# Changes at a nanobody's interface with a bacterial nucleotidyl transferase domain protein

The target, a bacterial polymerase nucleotidyl transferase domain-containing protein: MTPLDQYSRIINDLCEKHKVKRLYAFGSVLTDKFSETSDIDFMVDFDSIDLQQYADNYFSLKFALEETLHRRVDLLEERALKNPFFKKAVEGQRRLIYGS

The starting binder, a 124-residue nanobody (VHH): EVQLVESGGGLVQPGGSLRLSCAASGFTSGRTVMSWVRQAPGKGLEWIGRIDDDGNTNYNPSLKSLVTISRDNSKNTLYLQMNSLRAEDTATYYCAKMIFYDDDDGGFLVELYWGQGTTVTVSS

Predicted structure:
């Protein structure tokens, strides 16, 4: 059971509203090191390829999650041009929160 | 490497106007969307709006009447015009840039860059 489980209905509603295809959690929120000062790390992939709406959905989702979870959220995009070392590390220790 | 530097912040009286700038540097070959975001002291981040490569804008509905986003492509600079400023508009203002690259499979990849922010204080 993670700290996120009590928010699962709200998180699901936010993901549907913002056209999220998949949302994962990773980092300290999945470990015993999670604390009141910890950021929550998410990784997101969106359904839509409309680039104008992508930025709108990204920021709206990020800030809605921060409001819901009462802390800073690092929202990483699965589609980002990212360091392959970092991407490999996250894929080994992530948990699916929304989607399939 | 993309870098973003905001400027134009400072002290302004209620009812005043202010224009913030975001100077972007670094070469980009993809399509872009540039955004303004703010954070009032002790509060979370609030999205203000964005402008795309074609100049099309979209705004946070609660701020739409108070702000205008524009860009000057010859100077690679993003602007935020704010009018009728109130004490609640006191915040650090950030610009952000999303860059979209075509993926080999017909999708796209995205990069996101943030500036370091410029502070606006609205005080009588």
């Amino acid at each position: 059971m993670t700290p996120l489980d009590q928010y699962s209905r709200i998180i699901n509603d936010l993901c549907e509203k913002h056209k999220v295809k998949r949302l994962y959690a990773f980092g300290s929120v999945l470990t015993d090191k999670f604390s009141e000062t910890s950021d929550i790390d998410f990784m997101v992939d969106f359904d839509s390829i409309d680039l104008q709406q992508y930025a709108d959905n990204y920021f709206s989702l990020k800030f809605a999650l921060e409001e819901t979870l009462h802390r800073r959220v690092d929202l990483l995009e699965e589609r980002a041009l990212k360091n392959p070392f970092f991407k490999k590390a996250v894929e080994g220790q992530r948990r699916l929160i929304y989607g399939s | 490497e993309v870098q973003l530097v905001e400027s134009g912040g400072g002290l302004v009286q209620p009812g005043g106007s202010l224009r913030l700038s975001c100077a972007a540097s670094g070469f980009t070959s993809g399509r872009t969307v540039m955004s303004w975001v703010r954070q009032a002291p002790g509060k979370g981040l609030e999205w203000i709006g964005r402008i795309d490569d074609d100049g099309n804008t979209n705004y946070n509905p609660s701020l739409k009447s108070l702000v205008t986003i524009s860009r000057d492509n010859s100077k690679n600079t993003l602007y935020l015009q704010m009018n009728s400023l109130r004490a609640e508009d006191t915040a650090t203002y950030y610009c952000a840039k999303m860059i979209f690259y075509d993926d080999d499979d017909g999708g796209f990849l995205v990069e996101l860059y943030w500036g370091q922010g410029t502070t606006v204080t609205v005080s009588s």

All structures and binding effects described here are computed, and none is measured. Numbering is sequential along each chain and follows no antibody scheme. Target residues are labelled as such, and all others belong to the binder.

The site is mostly helical. Target Leu51, Tyr54, Ala55, Tyr58, Phe59 and Phe63 form a largely hydrophobic surface, which the nanobody covers with CDR1, CDR3 and part of its framework. CDR2 meets a polar patch at target Gln52 and Asp56, while CDR3 extends to target Glu77 and Arg79. Each variant is made from and compared with the best design so far, called the parent.

## CDR2 and the CDR3 segment near target Arg79

The first variant has proline in place of Phe108, a CDR3 residue that rests against target Ile49, Leu51, Tyr54 and Arg79. With this change, the complex is predicted to be less stable. The variant has no reliably modelled binding position. Proline removes the aromatic ring and constrains the backbone, and either could be responsible.

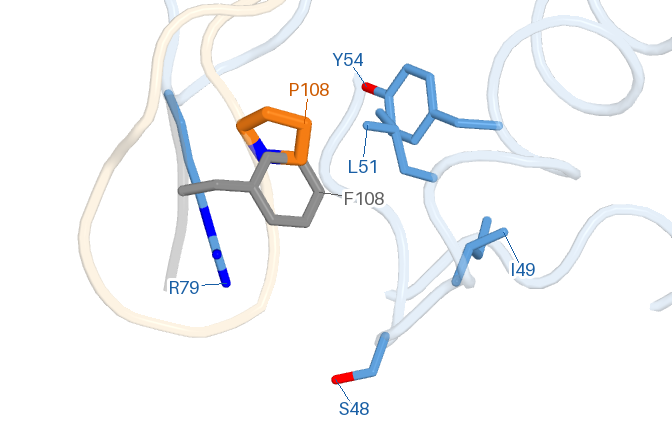
Proline in place of Phe108 near target Ile49, Leu51, Tyr54 and Arg79, with the old side chain gray, the new one orange and target residues blue. Only one of the repeated predictions is pictured each time, with dashes for its possible hydrogen bonds; the discussion ignores those that don't recur across predictions.

The next variant combines threonine in place of Asn56, lysine in place of Asn58 and aspartate in place of Glu111. In CDR2, Asn56 grazes target Gln52 and Asn58 hydrogen-bonds to target Asp56, while Glu111 in CDR3 has no lasting contact. Predicted affinity rises, and this variant becomes the parent.

Lys58 forms a salt bridge with target Asp56, and Asp111 lies against target Leu81 and Lys82, hydrogen-bonding to their backbone. Thr56 makes no consistent contact, and Trp47 loses touch with target Asp56. The new polar interactions plausibly explain the gain, although this variant cannot separate the three changes.

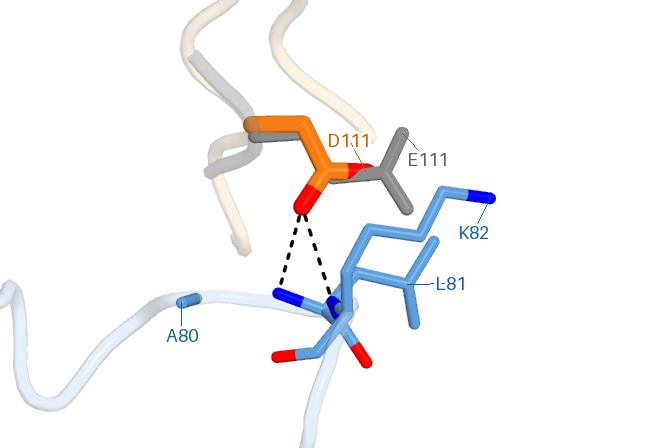
Aspartate in place of Glu111, beside target Ala80, Leu81 and Lys82.

In this parent, Phe108 touches target Leu51, Tyr54 and Arg79, and its backbone hydrogen-bonds to that arginine. With tyrosine in place of Phe108, the binder is predicted to underperform the parent by a wide margin. No dependable arrangement of the complex emerges. Tyrosine adds only a hydroxyl, which suggests that the site lacks either room or a polar partner for it.

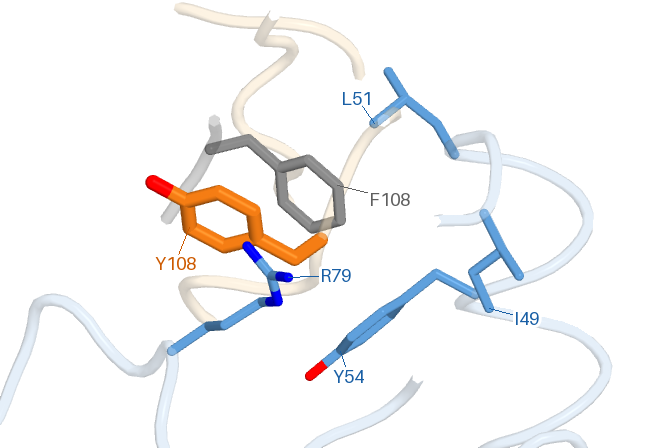
Tyrosine in place of Phe108, overlaid on the parent's pose near target Leu51, Tyr54 and Arg79.

Methionine in place of Arg31 and leucine in place of Phe108 alter CDR1 and CDR3 residues that both contact target Leu51. The predicted result is a far poorer binder than the parent. Its contacts cannot be assigned. Leucine may be an inadequate substitute for a flat ring, but the CDR1 change could also contribute.

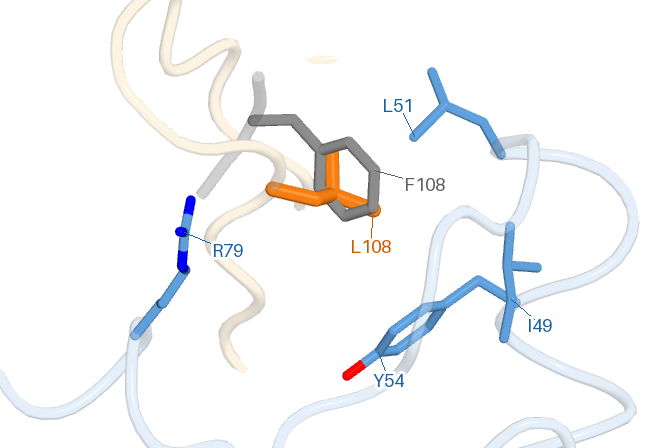
Leucine in place of Phe108, with target Ile49, Leu51, Tyr54 and Arg79.

Another variant carries glycine in place of Arg31, valine in place of Phe108 and alanine in place of Val110. Val110 sits against target Tyr54, Glu77 and Arg79, and makes backbone-to-backbone hydrogen bonds with target Arg79 and Leu81. The computed effect on binding is a large reduction. The binder's placement becomes uncertain, perhaps because three smaller side chains leave the surface around target Leu51 and Tyr54 poorly covered.

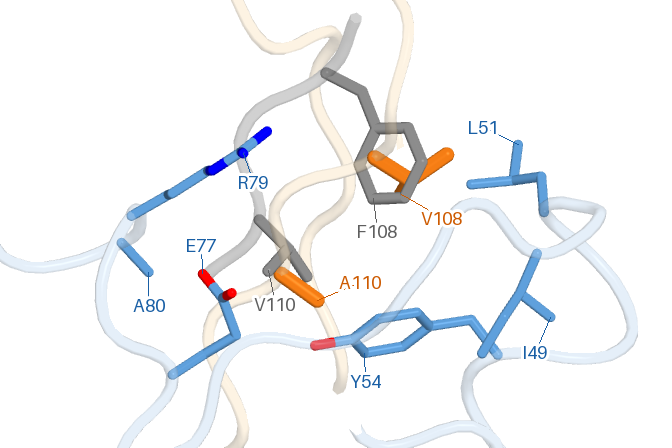
Alanine in place of Val110 and valine in place of Phe108, near target Leu51, Tyr54, Glu77 and Arg79.

## The aromatic surface and the edge at target Leu81

Aspartate in place of Ser35, a CDR1 residue touching target Phe59, is paired with aspartate in place of Val110, beside target Tyr54 and Glu77. If the binder acquires both, the complex is expected to be far less stable. No clear binding mode is found. Burying charges against aromatic rings is probably costly, and target Glu77 may also repel Asp110.

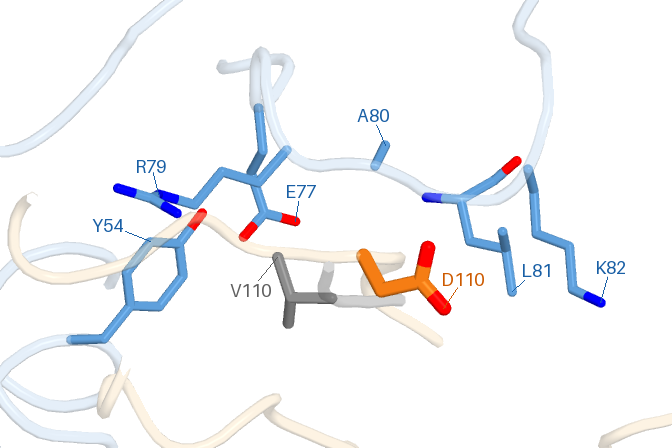
Aspartate in place of Val110, overlaid on the parent's pose near target Tyr54, Glu77, Arg79 and Leu81.

Within CDR3, the binder next receives leucine in place of Phe100, glutamate in place of Asp111 and isoleucine in place of Leu112. Phe100 contacts target Leu51 and Tyr54, Asp111 holds the backbone of target Leu81 and Lys82, and Leu112 meets target Tyr58. Modelled affinity falls sharply, and the geometry is unresolved. Each change preserves hydrophobicity or charge, so side-chain shape appears to matter in at least one of these positions.

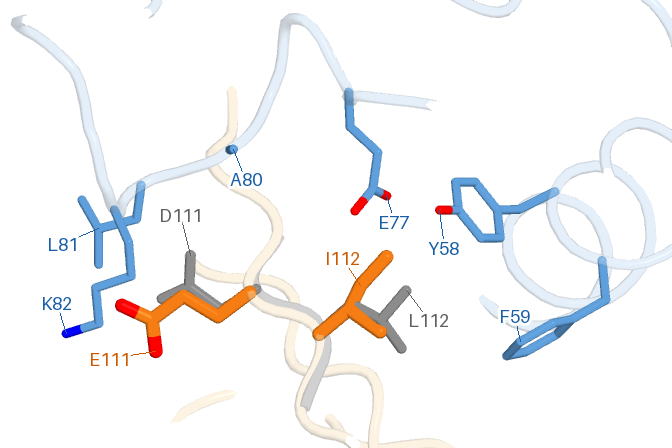
Glutamate in place of Asp111 and isoleucine in place of Leu112, overlaid on the parent's pose near target Tyr58, Leu81 and Lys82.

Tyr101, also in CDR3, leans on target Leu81. With isoleucine in place of Tyr101, the binder is predicted to fall far short of the parent. It cannot be positioned with confidence. The loss of this one contact hardly explains so large an effect, and the tyrosine may also support the loop's shape.

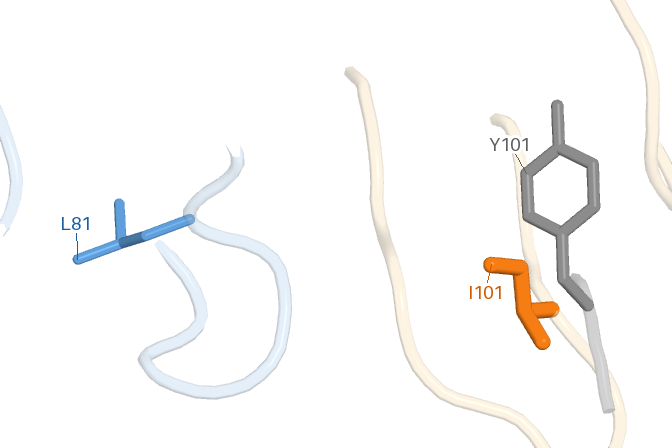
Isoleucine in place of Tyr101, next to target Leu81.

Asparagine in place of Thr56 and glutamate in place of Asp111 restore two starting residues, alongside glutamate in place of Leu112. Thr56 has no regular partner, Asp111 engages target Leu81 and Lys82, and Leu112 covers target Tyr58. The prediction is a much weaker binder than the parent, with no trustworthy model of its contacts. A charge against target Tyr58 is a plausible cause, possibly compounded by the change at position 111.

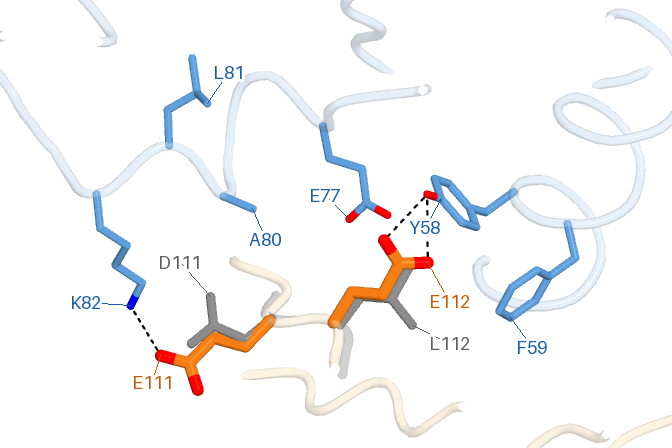
Glutamate in place of both Asp111 and Leu112, with target Tyr58, Phe59, Glu77, Leu81 and Lys82.

Phenylalanine in place of Met98 alters the CDR3 residue that faces target Tyr54, Ala55, Tyr58 and Phe59. The predicted effect on binding is an improvement, and the variant becomes the parent. Phe98 touches the same target residues, while Phe108 gives up its contact with target Leu51. A rigid ring probably fits this aromatic cluster more closely than flexible methionine does.

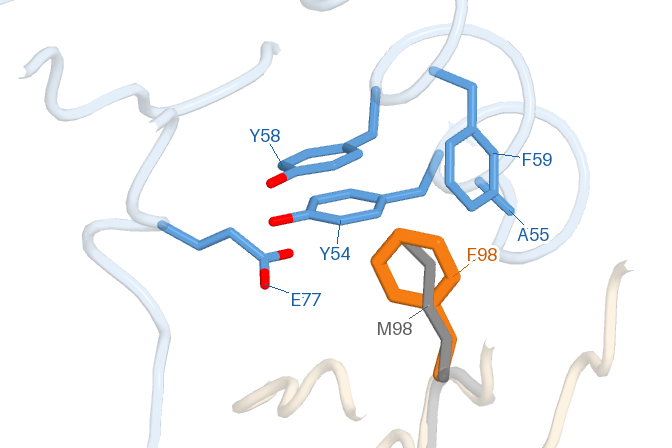
Phenylalanine in place of Met98, among target Tyr54, Ala55, Tyr58 and Phe59.

Glutamate in place of Asp111 now appears alone, lengthening the side chain that bonds to the backbone of target Leu81 and Lys82. Given this change, the complex is predicted to be less stable. Glu111 touches target Lys82 and forms a salt bridge with it, but loses the backbone hydrogen bonds and the contact with target Leu81. The shorter aspartate seems to place its charge better at this edge.

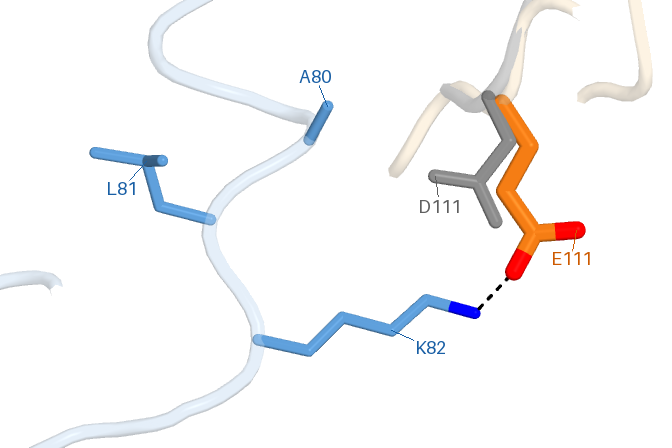
Glutamate in place of Asp111, beside target Ala80, Leu81 and Lys82.

A further variant has lysine in place of Ser35, leucine in place of Tyr101 and tryptophan in place of Phe108. Ser35 adjoins target Phe59, Tyr101 meets target Leu81, and Phe108 lies on target Tyr54 and Arg79. Computed affinity drops steeply, and the binder has no well-defined orientation. Crowding by lysine or tryptophan and the loss of the Tyr101 ring are all possible causes.

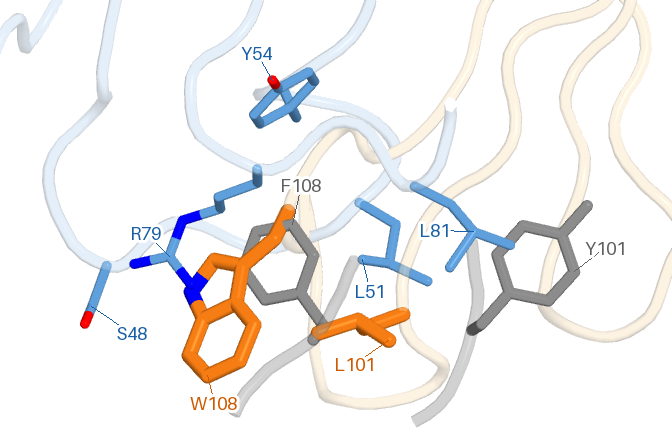
Tryptophan in place of Phe108 and leucine in place of Tyr101, overlaid on the parent's pose near target Leu51, Tyr54, Arg79 and Leu81.

## The polar contacts and their surroundings

Arg50 in CDR2 lies against target Gln52 and forms a salt bridge with target Asp56. With tyrosine in place of Arg50, the binder is expected to perform far worse than the parent. Tyr50 still touches target Gln52, but the salt bridge is gone.

Elsewhere, Val33, Ser35 and Val37 lose their respective contacts with target Ala55, Phe59 and Phe63, while Gln39, Leu45 and Trp114 gain contacts with target Phe63, Phe59 and Lys62. This rearrangement suggests that the binder shifts on the helix when tyrosine replaces the charged anchor.

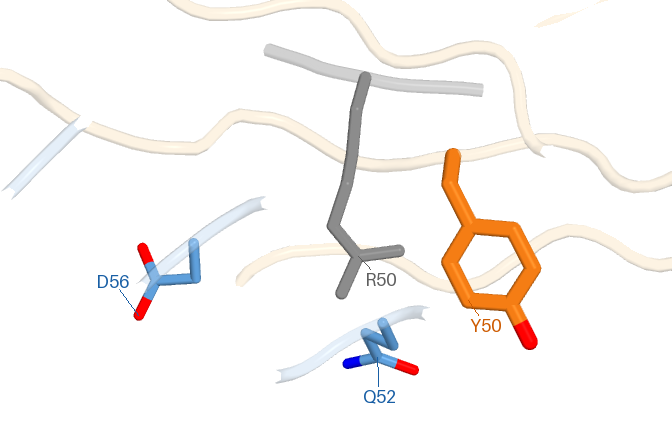
Tyrosine in place of Arg50, facing target Gln52 and Asp56.

Glutamate in place of both Asp111 and Leu112 alters the residues that meet target Leu81, Lys82 and Tyr58. This is predicted to be a far poorer binder, and its interface remains undetermined. Because Glu111 alone costs less in the same parent, the additional loss probably comes from putting a charge where leucine covers target Tyr58.

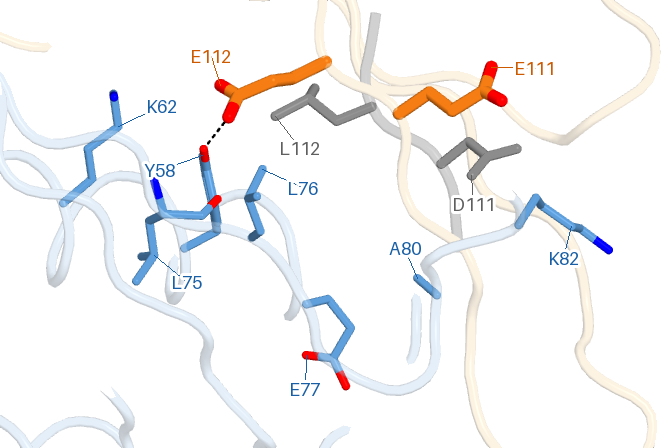
Glutamate in place of both Leu112 and Asp111, with target Tyr58, Lys62, Glu77 and Lys82.

Tryptophan in place of Arg50, the partner of target Asp56, accompanies asparagine in place of Asp111, the partner of target Leu81 and Lys82. The modelled effect on binding is a large reduction. Trp50 contacts target Gln52 but offers no salt bridge, Asn111 only brushes target Ala80 and Lys82, and Asp52 no longer sits closely against target Gln52. Both lost charges may matter, and the result agrees with that for Tyr50.

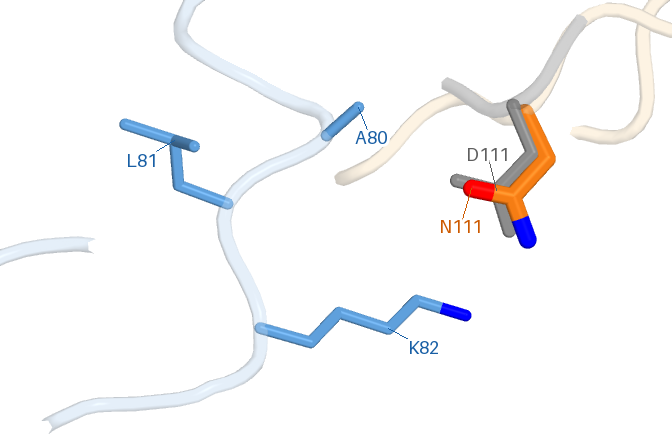
Asparagine in place of Asp111, near target Ala80, Leu81 and Lys82.

Glutamate in place of Met34 and glutamate in place of Asp54 affect CDR1 and CDR2 residues without persistent target contacts. With both changes, the complex is predicted to be more stable, and they are carried forward. Neither glutamate engages the target consistently. Asp52 loses its close packing with target Gln52, and Asp111 loses its packing and backbone hydrogen bond with target Lys82. The contacts do not explain the gain, and neither change can be credited alone.

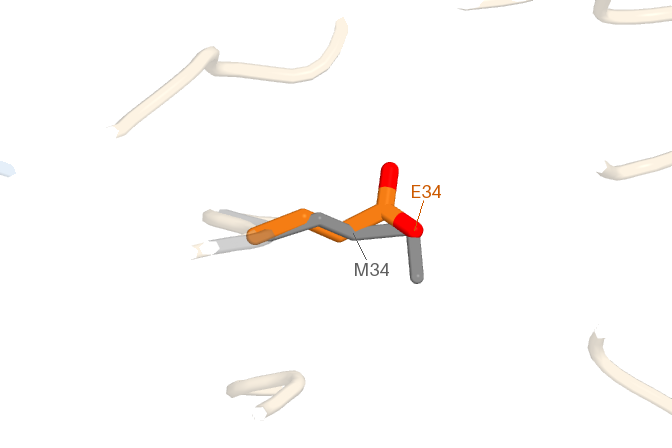
Glutamate in place of Met34, with no target residue close enough to be drawn.

## The whole interface

This last variant is the best overall, differing from the start by Glu34, Glu54, Thr56, Lys58, Phe98 and Asp111. It is predicted to bind far better than the starting nanobody, although its modelled interface is only moderately certain. In that model, Asp52 keeps its hydrogen bond to target Gln52, and Asp111 forms a salt bridge with target Lys82.

The final sequence: EVQLVESGGGLVQPGGSLRLSCAASGFTSGRTVESWVRQAPGKGLEWIGRIDDEGTTKYNPSLKSLVTISRDNSKNTLYLQMNSLRAEDTATYYCAKFIFYDDDDGGFLVDLYWGQGTTVTVSS

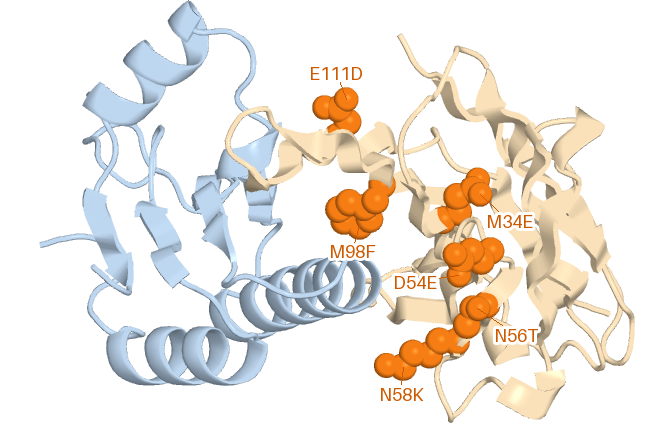
The final complex, with the target pale blue, the binder pale orange and side chains that differ from the start as orange spheres.

The predictions favor a closely fitted hydrophobic CDR3 over target Tyr54, Tyr58 and Phe59, with charged residues at the margins. Single changes support phenylalanine at binder positions 98 and 108, tyrosine at 101, arginine at 50 opposite target Asp56, and the short aspartate at 111 beside target Lys82. Combined changes give less direct support to lysine at 58, a small residue at 35, and hydrophobic Phe100, Val110 and Leu112. Glu34 and Glu54 are favored only as a pair, for no evident reason.

The predictions disfavor charges at binder positions 35, 110 and 112, aromatic replacements for Arg50, and aliphatic replacements for the CDR3 rings, though much of this evidence comes from combined changes. Even an added hydroxyl at 108 or an added methylene at 111 lowers predicted binding.